Mutating an antibody Fv against RNA-binding protein KhpA

Target, KhpA from an Actinomycetota bacterium: MSDEHATEMVARFARAMVEHPEEVSAVLGEDRGEPCVDLFVAEADRGQVIGRGGRGAHALRILLRAATGPRSAGGLGLRIVD

Starting Fv, numbered sequentially along each chain: VH: QVQLQESGPGLVKPSETLSLTCTVSGGSNPFILYEWGWIRQPPGKGLEWIGSILLRDVTDYNPSLKSRVTISVDTSKNQFSLKMNSMTAADTAVYYCARIDLGGEEGGTFRLHARFDYWGQGTLVTVSS VL: QSALTQPPSVSGAPGQRVAISCTGSSANIGAGNYVHWYQQLPRTAPKLLIYGNNKRPSGVPDRFSGSQSGTSASLVITGLQPEDEADYFCQSVDISLNAYVFGTGTKVTVL

A model of the two together, with the target as the first chain:
Amino acid sequence: MSDEHATEMVARFARAMVEHPEEVSAVLGEDRGEPCVDLFVAEADRGQVIGRGGRGAHALRILLRAATGPRSAGGLGLRIVD
Amino acid sequence: QVQLQESGPGLVKPSETLSLTCTVSGGSNPFILYEWGWIRQPPGKGLEWIGSILLRDVTDYNPSLKSRVTISVDTSKNQFSLKMNSMTAADTAVYYCARIDLGGEEGGTFRLHARFDYWGQGTLVTVSS
Amino acid sequence: QSALTQPPSVSGAPGQRVAISCTGSSANIGAGNYVHWYQQLPRTAPKLLIYGNNKRPSGVPDRFSGSQSGTSASLVITGLQPEDEADYFCQSVDISLNAYVFGTGTKVTVL
């Protein structure tokens, strides 16, 4: 399973979490030379994705891990961008 | 704090199936937000990841064991289980269950730091005729 | 062949510094994957000691430190204490195997 497939799966899950799914997109990027999924959501939806104590981010981590297997647990990042 | 406890038989006959259960207690975190794994350690030797389960039914297995391993979960009981077919003497080991935490950095950017943060005490499984 | 290789043993007197190497490859540590370290005291389960190459969980003394460079990682114990006598394992992800991999283990003996 590729990083591009994982990127699409993160976007699909994020759309299910938010009030403005049409404003959700994700791209495969990089953070300091390491692969990273950049997730874009409406500003009003950032709270549902990040959540108090990072609960939305926990859900996205587990989904990214599920989409690609252990390989994503080594170095693939997730960044929530405005 | 989260506690894990393995249960199951300590003796298995060659060619038969090992069946172990891990019961998870304590902690306030939802069971489905973590990865749950089985690891084994032959006496006097190193650690080998057997496989993991997450999201109730997403499983990944060590390629060396994949053909004979099944991991399942019952989230209503906070339990997950290991089934390993066709046991041989080479499978004699201490079997551990563990929680795998994927968290790391905070804020809007994070990377997966998959590490085994809580372990059960381990249960010795001997394969002997 | 193990994906992560460690020396079988190292030893030191109380107060000394010991270092444990974890040698990987481009498929694991060299791919930018994090290294974690576990301490296993005699007849006990492993316990997380270092994660994310160099971070200490709460309760782990600052005499334990970790680092990563290239395809290798290192765990350093300064001020060696008798209770540090244990087996130490590194762990990472191997992207070729798509698996979690543990190092071969290092027994630390306090003289």

The structures and outcomes described here were all computed by structure prediction, and none was measured in a binding experiment.

Design 1. Heavy-chain His113Gln improved predicted binding and became the current lead. This CDR-H3 residue only grazed target Ala73, before and after. Nearby, heavy-chain Gly103 gained a backbone hydrogen bond to target Arg61, and heavy-chain Arg111 settled against target Leu76. The benefit may therefore have come indirectly, from a shift in the loop.

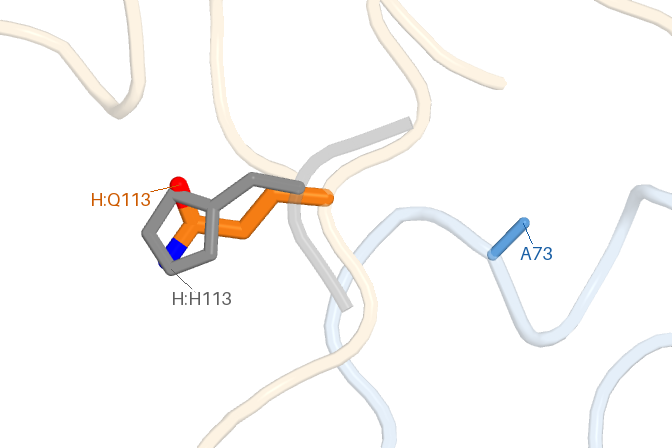
Heavy-chain His113Gln beside target Ala73, with the old side chain gray, the new one orange and target residues blue. Dashes in these pictures mark polar contacts in a single prediction; a bond that most other predictions lack is treated as absent in the text.

Design 2. Light-chain Gly32Arg left predicted binding about the same and was not kept. The CDR-L1 glycine had scarcely reached target Gly74, whereas arginine lay against target Glu34 and hydrogen-bonded to the backbone of target Gly33. Heavy-chain Arg111 lost its contact with target Leu76, which may have offset the gain.

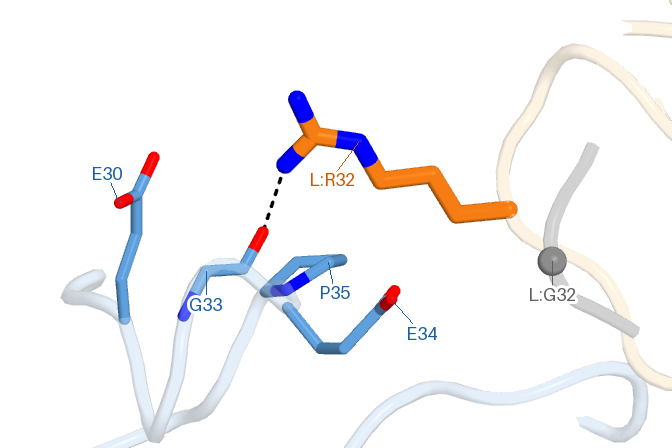
Light-chain Gly32Arg with target Glu30, Gly33, Glu34 and Pro35.

Design 3. Heavy-chain Phe110Arg came out far behind the current lead in the prediction. The CDR-H3 phenylalanine had rested on target Arg61 and Leu78 while pairing backbones with Leu78. The mutant could not be placed reliably on the target, so its contacts were unknown. A positive charge plausibly suited neither the nonpolar leucine nor the like-charged arginine.

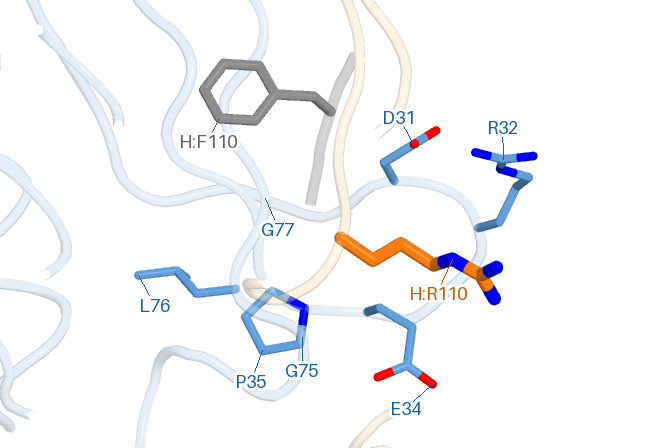
Heavy-chain Phe110Arg, overlaid on the earlier design's pose, with target Asp31, Arg32, Glu34, Pro35 and Gly75 to Gly77.

Design 4. With heavy-chain Asp60Tyr, predicted binding was reduced. The CDR-H2 aspartate had formed a salt bridge with target Arg65 and touched target Pro70. Tyrosine leaned on Arg65 and hydrogen-bonded to its backbone, but could not balance its charge. Heavy-chain Trp49 and Val58 also lost hold of target Pro70 and Ala66, and heavy-chain Arg111 lost its salt bridge to target Asp31. A small acid appeared to fit here better than a bulky ring.

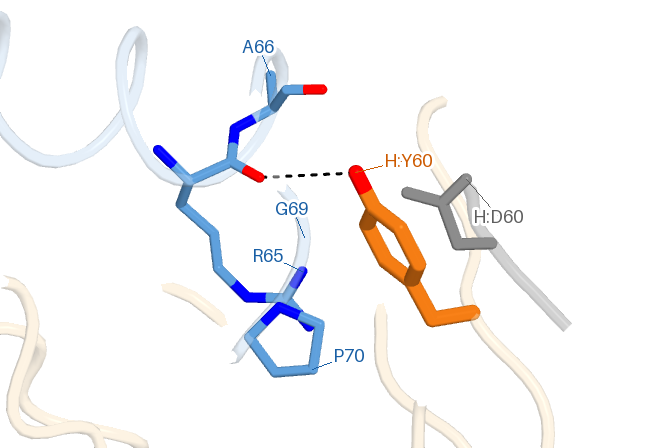
Heavy-chain Asp60Tyr with target Arg65, Ala66, Gly69 and Pro70.

Design 5. Heavy-chain Leu54Ile/Asp60Tyr/Phe110Leu also came out behind in the prediction. In CDR-H2, Ile54 kept the leucine's contacts with target Ile62, Arg65 and Ala66. Leu110 preserved the contacts with target Arg61 and Leu78 and added target Ala57. Tyr60 again gave up the salt bridge to Arg65, and heavy-chain Trp49 and Val58 again came away from the target. Having been unfavorable alone, Asp60Tyr was the likeliest cause.

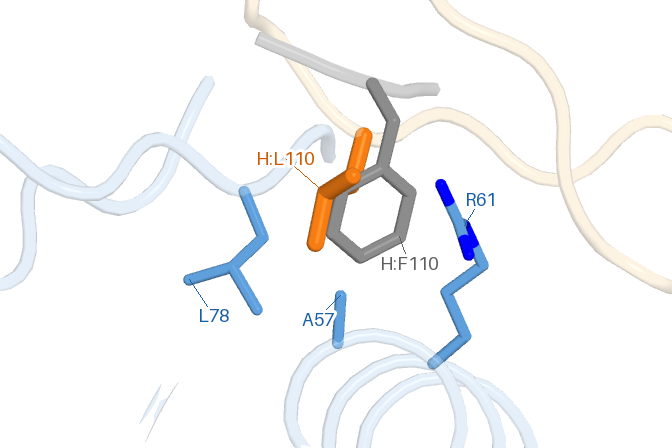
Heavy-chain Phe110Leu with target Ala57, Arg61 and Leu78.

Design 6. Heavy-chain Leu54Ile/Phe110Tyr came out ahead in the prediction, and both mutations entered the current lead. Ile54 stayed on target Arg65 and Ala66 but drew back from target Ile62. Tyr110 lay against target Ala57 and Arg61, no longer packing on target Leu78 but keeping the backbone hydrogen bond to it. Heavy-chain Thr109 gained a hydrogen bond to target Asp31, while some packing was lost elsewhere. Tyrosine's polar tip may suit a partly charged site, although neither mutation was tested alone.

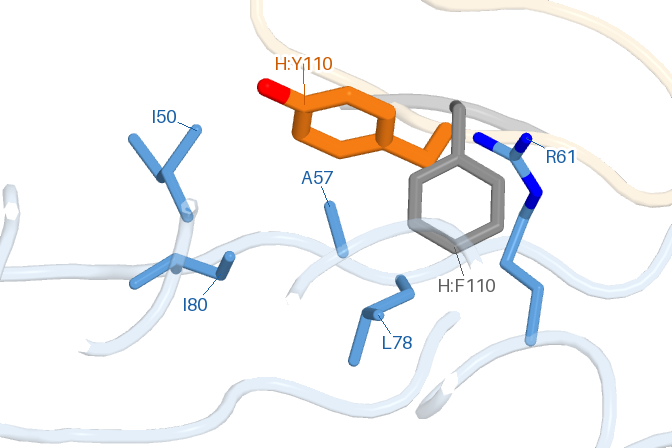
Heavy-chain Phe110Tyr with target Ile50, Ala57, Arg61, Leu78 and Ile80.

Design 7. Predicted binding fell sharply with heavy-chain Tyr110Phe/light-chain Gly32Leu. Tyr110 had sat on target Ala57 and Arg61, and Gly32 had only brushed target Glu34 and Gly74. No dependable arrangement of the new complex emerged to explain the loss. Since earlier leads had carried Phe110, suspicion fell on the nonpolar leucine placed near an acidic residue, but its effect was not isolated.

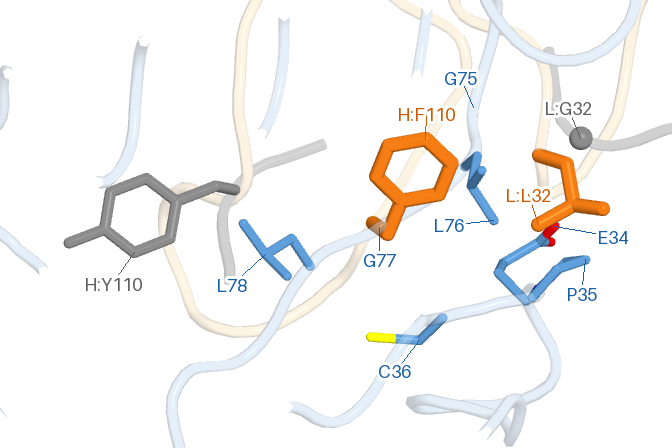
Heavy-chain Tyr110Phe/light-chain Gly32Leu, overlaid on the earlier design's pose, with target Glu34 to Cys36 and Gly75 to Leu78.

Design 8. Light-chain Gly32Arg/Asn33Ser/Ile95Lys improved predicted binding, and all three were carried forward. Arg32 again reached target Gly33 and Glu34, while Ser33 touched target Gly74 more lightly than asparagine had. In CDR-L3, Lys95 lay along target Arg71, which isoleucine had hardly met. Heavy-chain Leu112 gained contact with target Ser72, and heavy-chain Ala114 lost target Ala73. Gly32Arg alone had made little difference in an earlier lead, so the gain probably involved the other mutations or the combination.

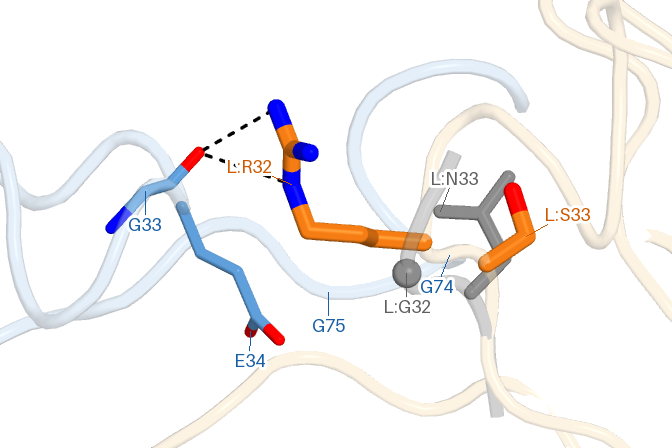
Light-chain Gly32Arg/Asn33Ser with target Gly33, Glu34, Gly74 and Gly75.

Design 9. Heavy-chain Glu35Gln/light-chain Val93His finished far behind the current lead in the prediction. Glu35, in CDR-H1, had formed a salt bridge with target Arg65, which the neutral glutamine only skimmed. Val93, in CDR-L3, had fitted against target Arg71, Ala73 and Gly74. The larger histidine hydrogen-bonded to the backbone of target Pro70 and Arg71 but left Ala73 and Gly74. Heavy-chain Trp49 and Leu112 also lost packing. The missing charge, the added bulk or both could have been responsible.

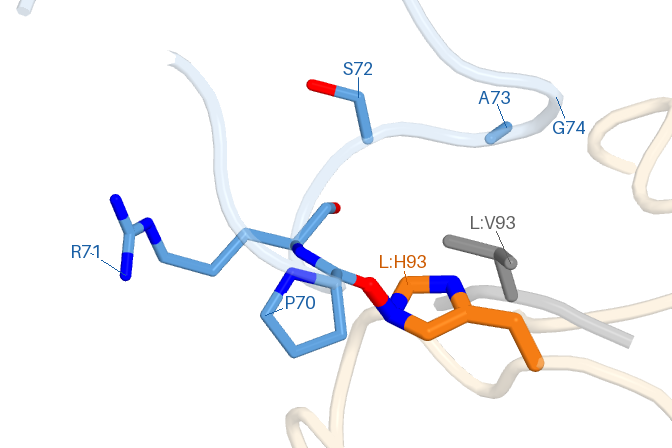
Light-chain Val93His with target Pro70, Arg71, Ser72, Ala73 and Gly74.

Design 10. Heavy-chain Tyr110Trp/Arg111Lys, combined with light-chain Tyr34His, left predicted binding essentially unchanged and was set aside. Trp110 extended the ring's contacts to target Ile50, Leu78 and Ile80. Lys111 formed salt bridges with target Asp31 and Glu34 but lacked arginine's hydrogen bonds to the backbone of target Pro35 and Gly75. In CDR-L1, His34 kept the backbone bond to target Gly74 but lost the packing on Gly75. Heavy-chain Glu106 also moved close to the like-charged target Glu34. Gains and losses may have cancelled.

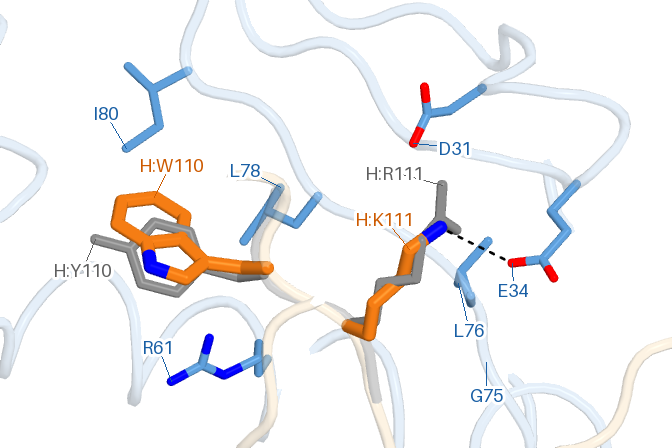
Heavy-chain Tyr110Trp/Arg111Lys with target Asp31, Glu34, Arg61, Gly75, Leu76, Leu78 and Ile80.

Design 11. Heavy-chain Gly108Asn made no clear difference to predicted binding, and the current lead stood. Both glycine and asparagine made only glancing contact with target Arg79, suggesting that this CDR-H3 position lay at the edge of the interface.

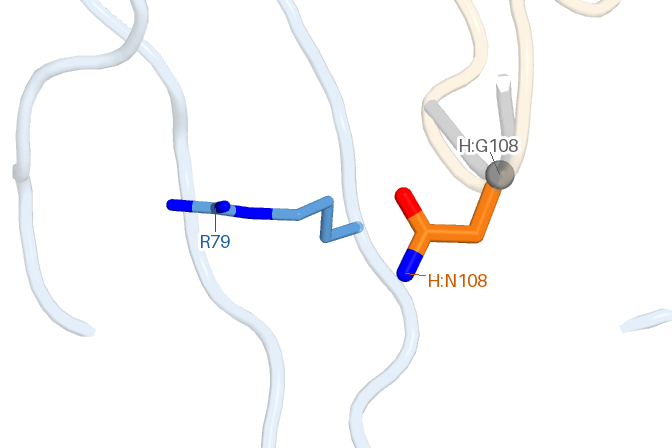
Heavy-chain Gly108Asn beside target Arg79.

Design 12. Heavy-chain Leu55Phe/Gly103Ala came out level in the prediction and was not adopted. In CDR-H2, phenylalanine covered target Ile62 and Ala66 just as leucine had. Ala103 lost the glycine's backbone hydrogen bond to target Arg61, but neighboring heavy-chain Gly104 formed one instead. The loop seemed able to compensate.

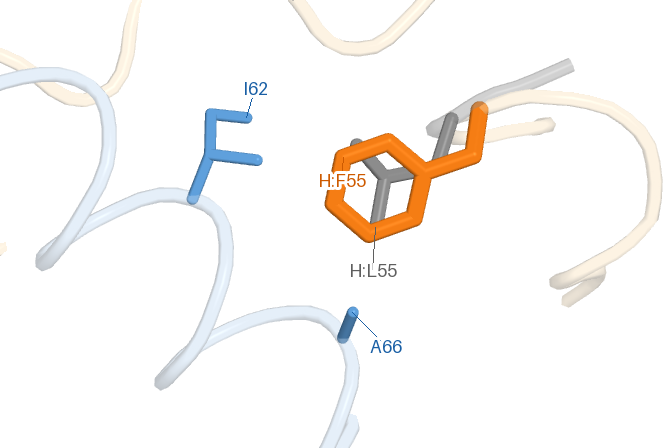
Heavy-chain Leu55Phe with target Ile62 and Ala66.

Design 13. Heavy-chain Asp101Tyr/Arg111Leu, together with light-chain Tyr100Trp, greatly reduced predicted binding. In CDR-H3, Asp101 had hardly touched target His58, but Arg111 had formed a salt bridge with target Asp31 and hydrogen bonds to the target backbone. In CDR-L3, Tyr100 had hydrogen-bonded to target Arg65 and rested on target Pro70 and Ala73. Leucine has no polar side-chain group, and tryptophan lacks tyrosine's hydroxyl. The mutant's position on the target was too uncertain to assign the loss to any one mutation.

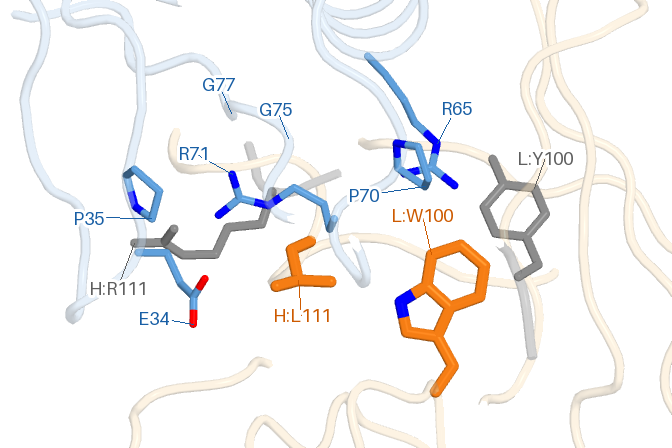
Heavy-chain Arg111Leu/light-chain Tyr100Trp, overlaid on the earlier design's pose, with target Glu34, Pro35, Arg65, Pro70, Arg71, Gly75 and Gly77.

Design 14. Predicted binding held steady with heavy-chain Leu33Ile, which was not retained. Both versions of this CDR-H1 residue lay against target His58 and hydrogen-bonded to it through their backbone, so the branching of the side chain appeared to matter little.

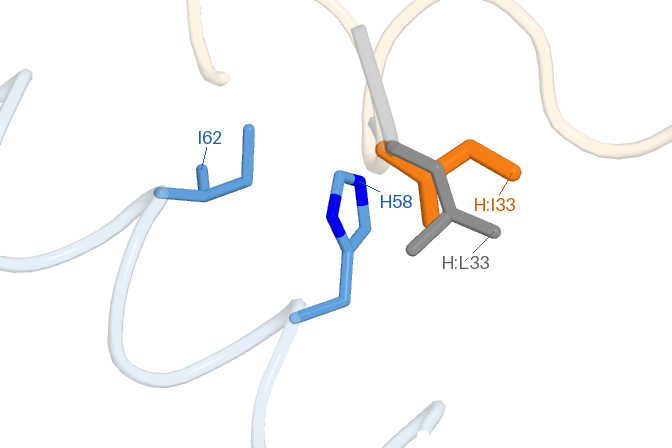
Heavy-chain Leu33Ile with target His58 and Ile62.

Design 15. Heavy-chain Arg111Tyr improved predicted binding and became the current lead. Tyrosine gave up the salt bridge to target Asp31 and the bonds to the backbone of target Pro35 and Gly75. It instead hydrogen-bonded to target Asp31 and Arg32, stayed against target Gly77 and bonded to target Arg61 through its own backbone. Heavy-chain Gly104, Tyr110 and Leu112 gained contacts with target Arg61, Ile80 and Leu76, respectively. The position evidently did not require a charge, and a polar ring may have seated the whole loop better.

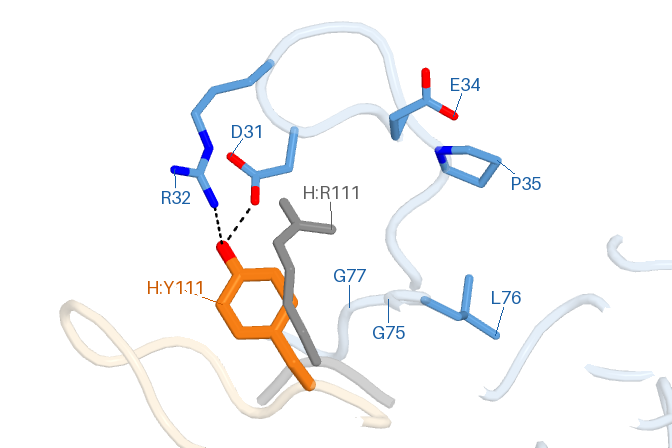
Heavy-chain Arg111Tyr with target Asp31, Arg32, Glu34, Pro35 and Gly75 to Gly77.

Design 15 was the best overall, far ahead of the starting Fv in predicted binding and with a confidently modelled interface. It carried heavy-chain Leu54Ile/Phe110Tyr/Arg111Tyr/His113Gln and light-chain Gly32Arg/Asn33Ser/Ile95Lys.

Its sequence: VH: QVQLQESGPGLVKPSETLSLTCTVSGGSNPFILYEWGWIRQPPGKGLEWIGSIILRDVTDYNPSLKSRVTISVDTSKNQFSLKMNSMTAADTAVYYCARIDLGGEEGGTYYLQARFDYWGQGTLVTVSS VL: QSALTQPPSVSGAPGQRVAISCTGSSANIGARSYVHWYQQLPRTAPKLLIYGNNKRPSGVPDRFSGSQSGTSASLVITGLQPEDEADYFCQSVDKSLNAYVFGTGTKVTVL

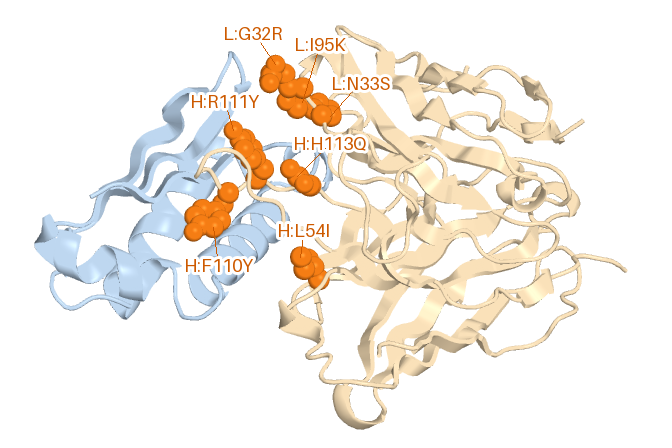
The whole complex, with the target pale blue, the Fv pale orange and side chains that differ from the start as orange spheres.

Overall, the predictions favored surrounding target Arg65 with acids at heavy-chain 35 and 60 and a tyrosine at light-chain 100. Nonpolar side chains at heavy-chain 49, 54, 55, 58 and 102 covered target Ile62, Ala66 and Pro70. In CDR-H3, the preferred arrangement was Tyr110 over target Ala57, Arg61 and Ile80, with its backbone paired to target Leu78, followed by Tyr111 bonding to target Asp31 and Arg32, and Leu112 packed between target Arg61 and Ala73. Gln113 helped despite little direct contact. On the light chain, the best design kept a compact Val93 against target Ala73 and Gly74, and placed Arg32 and Lys95 beside target Glu34.

The predictions disfavored arginine at heavy-chain 110 and tyrosine in place of heavy-chain Asp60. On the weaker evidence of combined mutations, they also argued against neutralizing heavy-chain Glu35, putting leucine at heavy-chain 111 or light-chain 32, and enlarging heavy-chain Asp101 or light-chain Val93 and Tyr100.